Student: The target is a DinB-like domain-containing protein from Planctomycetia, possibly one domain of it: MSTLAYIRHGLEVSRAMTLALIDDLKDAPMQSPTSKGGNPPLWILGHLAFGEASIVEFVIQGNDNPLAHWKDAFGARQEPSTDLADYPSWDEVRAKSDEVRANTLKFLEGLTDADLETPSKNCPEGREQVMGTIGACCQILTMHPMMHYGQLADSRRMLGREPLQA

The starting design is a 75-residue minibinder: SYLRKYVIVLAVPYLVAILNFRAGSNDRDRMREILNDPKDEVYQEMKRFARENRGLTEEEFKQAIRMIKLFLGLE

Computed backbone of the complex, before any changes:
Amino acid sequence: MSTLAYIRHGLEVSRAMTLALIDDLKDAPMQSPTSKGGNPPLWILGHLAFGEASIVEFVIQGNDNPLAHWKDAFGARQEPSTDLADYPSWDEVRAKSDEVRANTLKFLEGLTDADLETPSKNCPEGREQVMGTIGACCQILTMHPMMHYGQLADSRRMLGREPLQA
Amino acid sequence: SYLRKYVIVLAVPYLVAILNFRAGSNDRDRMREILNDPKDEVYQEMKRFARENRGLTEEEFKQAIRMIKLFLGLE
């Protein structure tokens, strides 16, 4: 099995873990799930899609981010808006999340293991060790959803959903 | 060798999930503390999971920790 096949499997596992937590949270409010913080589920879903499209299209390939119009709603922010009217619907965000992931997997189908060392076209300054190649970017893509794992678990507790074991 | 690469790559998402769950998503200082202190309770939880659920050796676990620190900027 190639290194690229392991990367694709890691992306699938990371997304499966995310969807298992988030797919029954569409009724969650846009407020933080705890008094100590955390981001609400709709924001997390859109933020992950925005970030994945940015990495795959802009950072790796030098293309414009097809979700650039989502920057205000879902870009890296300390305090997401609590007004649901500032966001696309849950169904629209979920469908775009699926589309972005499908495009990521299609991009990877065109690669070989040697391509993983190909330099990123638009690596952010000072981030070369972590975003400077296609392979490095792929590792960030598997890790990023897991950075929100605890926030999703908090939202599940707030809404009385079944907890997931670690 | 293919099997070992597979084990490390697939373990990392679960280890990051544990780290994030225990430290909270925006507590980067706490995450850095955990990753740099083998005696930390959370570090030991991650090590135990890696060994018992993902079959990593101790050296492979240390490699996973180095990867997590590098890619998340938590050195």

Where does it sit?

Tutor: On a mostly helical site, including target Tyr6, Val130 and the stretch from Gln139 to Asp154, which it meets mainly through its first and fourth helices. All structures and binding changes here are predicted, not measured.

Student: Binder Phe71, in the fourth helix, lies against target Val130, Ala136, Gln139, Ile140 and Met143. Could phenylalanine 71 to tryptophan boost predicted binding?

Tutor: No, it is predicted to reduce binding. The mutant has no reliable placement on the target, so its contacts are unknown. The larger ring may not fit.

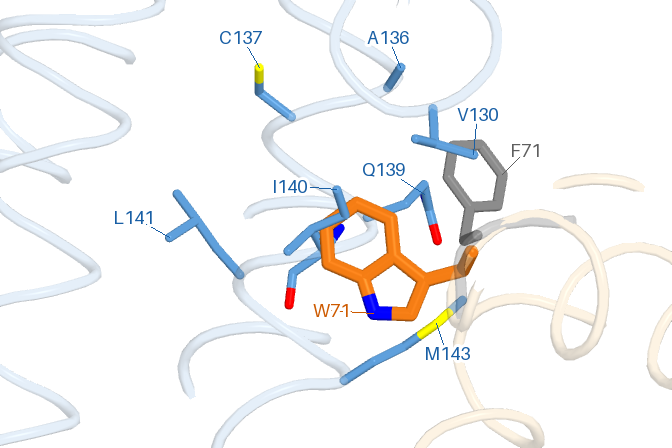
Phenylalanine 71 to tryptophan, overlaid on the earlier pose near target Val130, Ile140 and Met143, with the old side chain gray, the new orange and target residues blue. Dashes in these pictures mark polar contacts in a single prediction; the text goes by what most predictions agree on, which may be fewer bonds.

Student: Does phenylalanine 71 to glutamine, at that same patch, give better predicted affinity than the start has?

Tutor: No, about equal. Gln71 keeps target Ile140 and Met143, and the binder shifts. Its Asn20 loses target Met147, but its Lys5 forms a salt bridge with target Glu117 and its Leu3 reaches target Thr3. The gains may offset the losses.

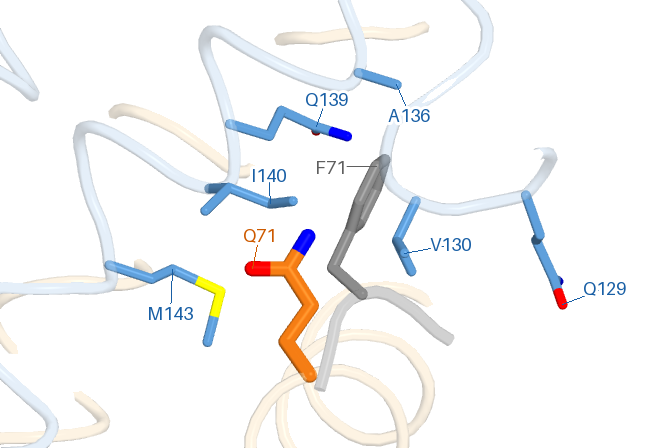
Phenylalanine 71 to glutamine, beside target Val130, Ile140 and Met143.

Student: Binder Asn20, in the first helix, hydrogen-bonds to the backbone of target Met147, Tyr149 and Gly150. Does asparagine 20 to glutamate impair modelled binding?

Tutor: Yes, modelled binding is impaired, and no dependable pose emerges. Glutamate cannot donate hydrogen bonds as the amide does, and its charge probably suits this stretch of backbone poorly.

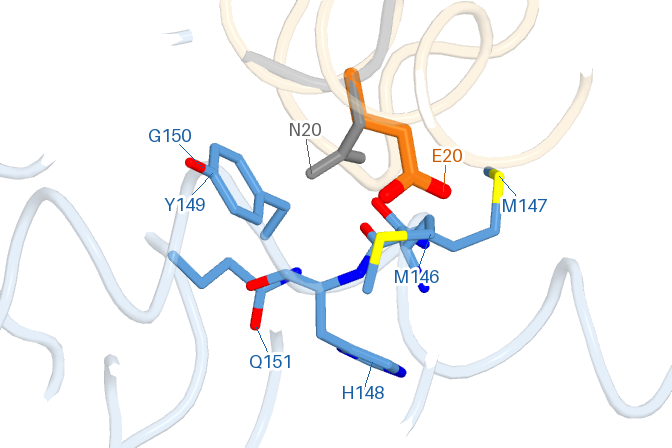
Asparagine 20 to glutamate, overlaid on the earlier pose near target Met147, Tyr149 and Gly150.

Student: Back at the patch around target Ile140, is predicted binding stronger or weaker with phenylalanine 71 to lysine?

Tutor: Weaker, with the binder's placement uncertain. Since neutral glutamine is tolerated, the likely trouble is burying a charge among greasy side chains.

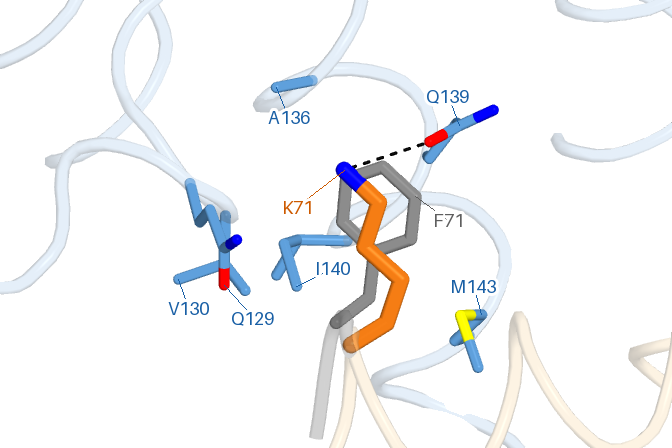
Phenylalanine 71 to lysine, near target Val130, Ile140 and Met143.

Student: Binder Val12, in the first helix, rests on target Met143. Could valine 12 to alanine boost computed binding?

Tutor: Yes, computed binding rises greatly, and this becomes the running best. Ala12 still touches Met143, and binder Phe21 gains target Tyr149. A smaller side chain may let the helix settle better, though the contacts hardly explain so large a gain.

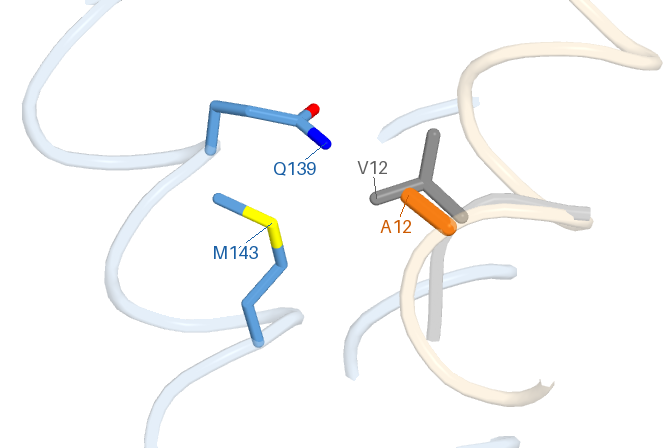
Valine 12 to alanine, beside target Gln139 and Met143.

Student: On the same helix, binder Tyr14 meets target Val13 and Met17. Does tyrosine 14 to phenylalanine give better predicted affinity than the running best has?

Tutor: No, about equal, so tyrosine stays. Phe14 touches both residues too, suggesting that the hydroxyl adds little.

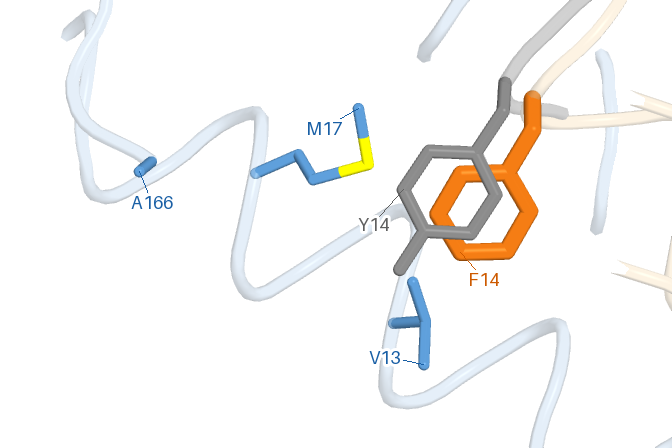
Tyrosine 14 to phenylalanine, beside target Val13 and Met17.

Student: Binder Tyr2, at the start of that helix, touches target Tyr6. Does tyrosine 2 to phenylalanine impair predicted binding?

Tutor: No, it is left intact, without improving. Phe2 lies against target Asp113 instead, so this end of the helix may be able to trade partners cheaply.

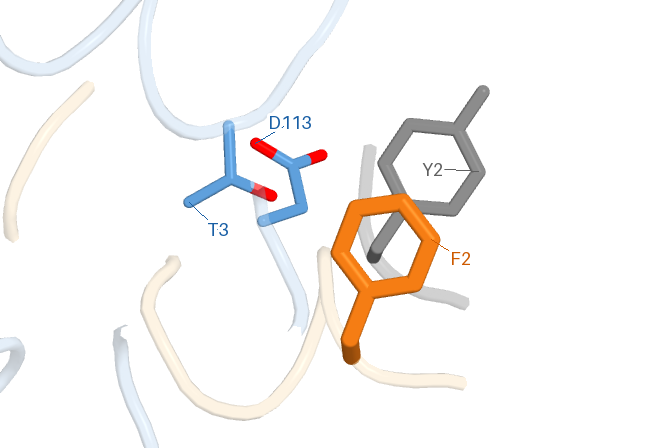
Tyrosine 2 to phenylalanine near target Thr3 and Asp113, with the old binder overlaid on the new pose.

Student: Binder Met67, in the fourth helix, contacts target Gln139. Is modelled binding stronger or weaker with methionine 67 to glutamine?

Tutor: Neither; about equal, and methionine stays. Gln67 only grazes target Gln129 and Val130, which suggests the original contact contributes little.

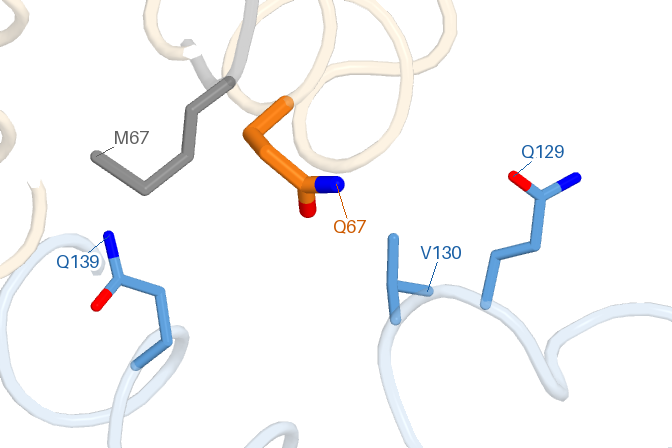
Methionine 67 to glutamine, near target Gln129, Val130 and Gln139.

Student: Binder Val16, in the first helix, nestles among target Met143, Met146 and Met147. Could valine 16 to phenylalanine boost predicted binding?

Tutor: No, it is expected to reduce binding. Phe16 loses Met147. Despite some new contacts elsewhere, binder Ala17 also loses target Met146, and binder Phe21 loses target Tyr149. The ring probably props this part of the helix away.

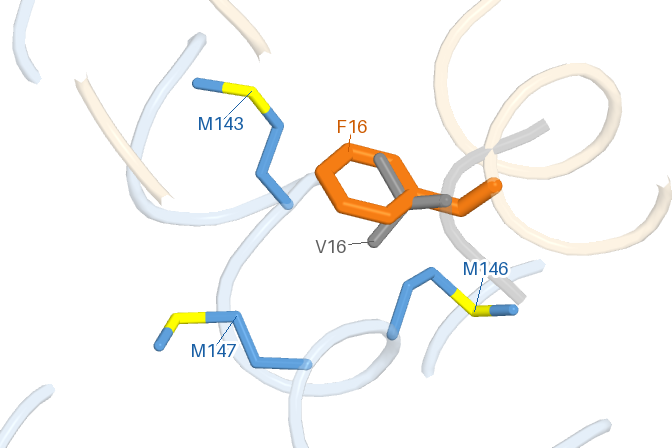
Valine 16 to phenylalanine, among target Met143, Met146 and Met147.

Student: Binder Pro13 sits within the first helix, against target Thr142. Does proline 13 to serine give better computed affinity than the running best has?

Tutor: Yes, better computed affinity, so Ser13 joins Ala12 in the running best. Ser13 touches target Met143, which binder Val16 lets go, while binder Leu3 gains target Tyr6 and a backbone hydrogen bond to target Thr3. Proline lacks the amide hydrogen that helices use, so replacing it may let the helix lie more comfortably.

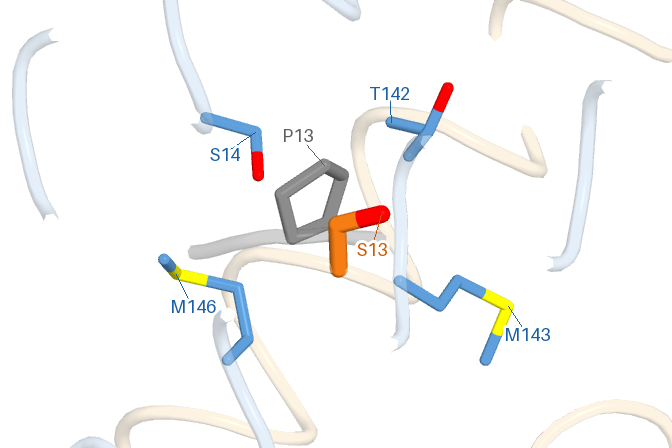
Proline 13 to serine, beside target Thr142, Met143 and Met146.

Student: Binder Leu10, a turn earlier, covers target Tyr6, Gly10 and Val13. Does leucine 10 to glutamine impair predicted binding?

Tutor: Yes, predicted binding is severely impaired. Gln10 touches and hydrogen-bonds to target Tyr6 but loses Gly10 and Val13. A polar bond apparently cannot replace leucine's hydrophobic cover.

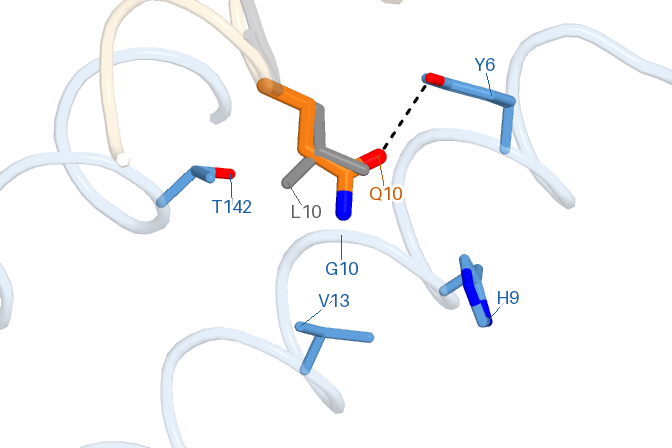
Leucine 10 to glutamine, beside target Tyr6, Gly10 and Val13.

Student: The binder's own Tyr6, in the first helix, touches target Thr3, Ile7, Gly135 and Gln139, and hydrogen-bonds to the Gly135 backbone. Is modelled binding stronger or weaker with tyrosine 6 to tryptophan?

Tutor: Neither; about equal, so tyrosine stays. Trp6 gives up the hydrogen bond but adds target Tyr6 and Cys138. The broader packing may balance that loss.

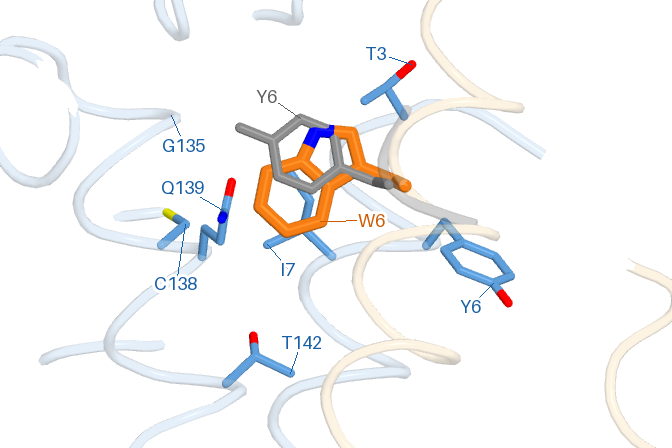
Tyrosine 6 to tryptophan, among target Thr3, Tyr6, Ile7, Gly135 and Cys138.

Student: Returning to binder Leu10, over target Tyr6, Gly10 and Val13, could leucine 10 to alanine boost computed binding?

Tutor: No, computed binding falls sharply. Ala10 reaches only target Tyr6, and binder Ala12 loses target Met143, as also happens with glutamine. Together the two mutants suggest that this position needs both nonpolar character and reach.

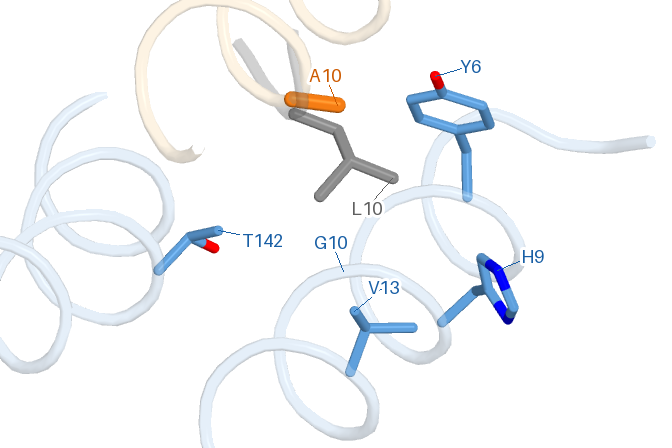
Leucine 10 to alanine, beside target Tyr6, Gly10 and Val13.

Student: Binder Val7, in the first helix, also leans on target Tyr6. Does valine 7 to leucine give better predicted affinity than the running best has?

Tutor: No, far poorer predicted affinity. Leu7 still touches target Tyr6, so the contacts do not explain the drop. The longer side chain may fit awkwardly against the ring.

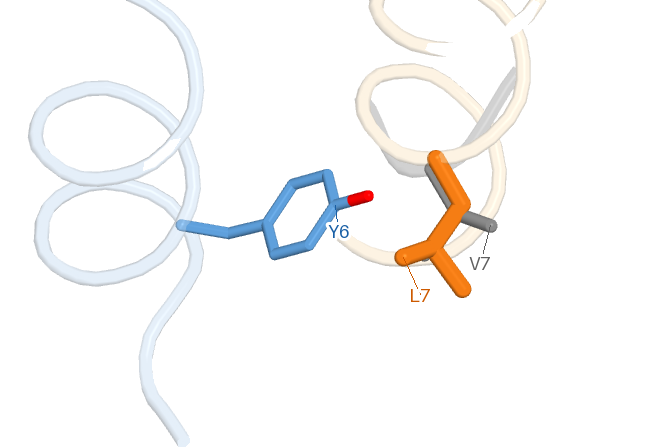
Valine 7 to leucine, beside target Tyr6.

Student: Binder Val9, on the same helix, contacts target Gln139 and Thr142. Does valine 9 to glycine impair modelled binding?

Tutor: No, it improves modelled binding, and Gly9 enters the running best. Its backbone hydrogen-bonds to Gln139. Binder Ser13 gains target Thr142 and binder Val16 regains target Met143, though binder Ala12 loses that methionine and binder Tyr6 loses its bond to target Gly135. Glycine usually destabilizes helices, but here removing the side chain probably allows a closer approach.

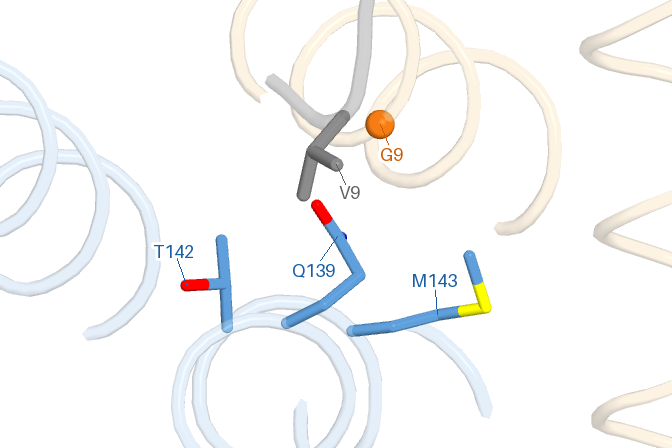
Valine 9 to glycine, beside target Gln139, Thr142 and Met143.

Student: Binder Phe71 now touches target Val130, Gln139, Ile140, Met143 and Met147. Is predicted binding stronger or weaker with phenylalanine 71 to tyrosine?

Tutor: Neither; about equal, and phenylalanine stays. Tyr71 keeps the same partners, so the patch seems to accept a hydroxyl without rewarding it.

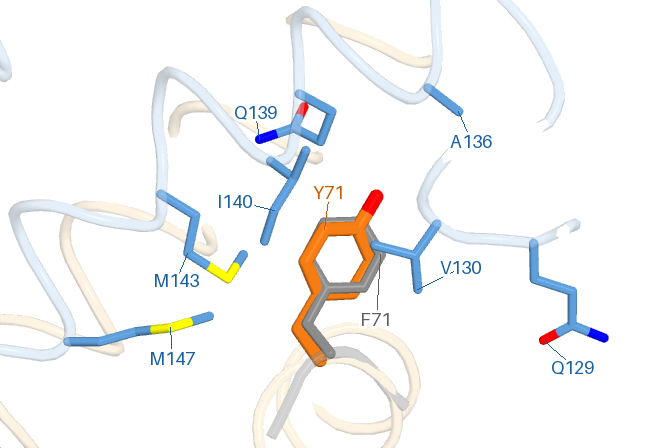
Phenylalanine 71 to tyrosine, among target Val130, Ile140, Met143 and Met147.

Student: Binder Ala12 now only brushes target Met143. Could alanine 12 to tyrosine boost computed binding?

Tutor: No, it is predicted to reduce binding, even though Tyr12 makes fuller contact with Met143 and binder Met67 gains target Gln129. Alanine outdoes both valine and tyrosine, so bulk here probably hinders the helix's seating.

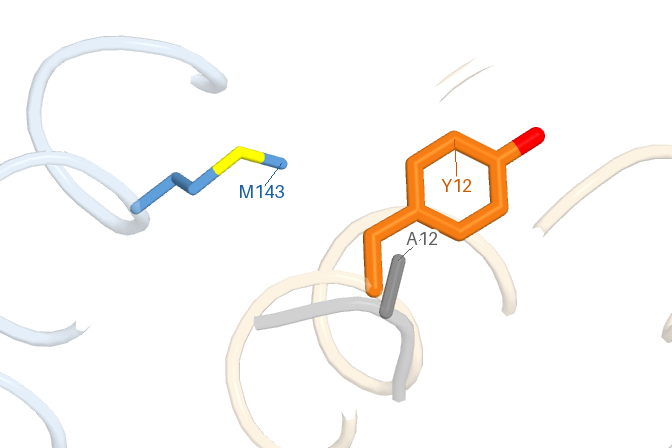
Alanine 12 to tyrosine, beside target Met143.

Student: Binder Ala17, further along the first helix, meets target Met146 and Tyr149. Does alanine 17 to isoleucine give better predicted affinity than the running best has?

Tutor: No, about equal, so alanine stays. Ile17 keeps both partners. Gains such as binder Phe21 touching target Tyr149 may be cancelled as binder Ser13 loses target Thr142 and binder Asn20 loses target Met147.

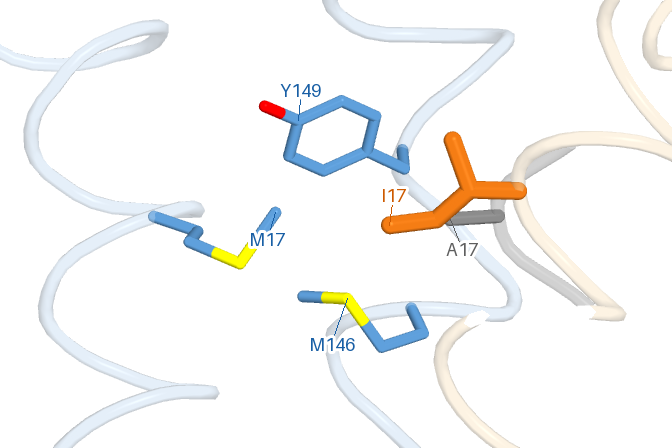
Alanine 17 to isoleucine, near target Met17, Met146 and Tyr149.

Student: Which design comes out best overall?

Tutor: The one combining valine 9 to glycine, valine 12 to alanine and proline 13 to serine. It has a confidently modelled interface and is predicted to bind far better than the start: SYLRKYVIGLAASYLVAILNFRAGSNDRDRMREILNDPKDEVYQEMKRFARENRGLTEEEFKQAIRMIKLFLGLE

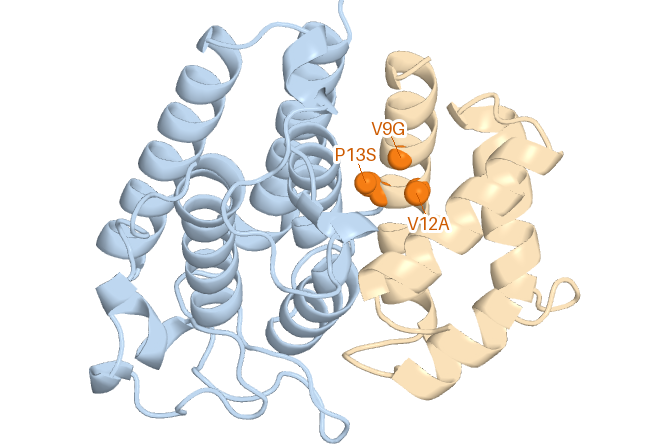
The whole final complex, with the target pale blue, the binder pale orange and side chains that differ from the start as orange spheres.

Student: So what does this target want from a binder?

Tutor: The predictions favor small residues at binder positions 9, 12 and 13, where the first helix passes target Gln139, Thr142 and Met143. Around them, they favor nonpolar side chains of particular sizes: binder Val7 on target Tyr6, binder Leu10 over target Tyr6 and Gly10, and binder Val16 among the target's methionines. They also prefer asparagine to glutamate at binder position 20, beside target Met147. At binder position 71, phenylalanine or tyrosine suits the patch around target Ile140, and glutamine is tolerated with a shifted pose. Binder positions 2, 6, 14, 17 and 67 accept the substitutions tried, without gain.

The predictions argue most strongly against shrinking binder Leu10, making it polar, or lengthening Val7 to leucine. They also disfavor aromatic bulk at positions 12 and 16, proline at 13, and tryptophan or lysine at 71.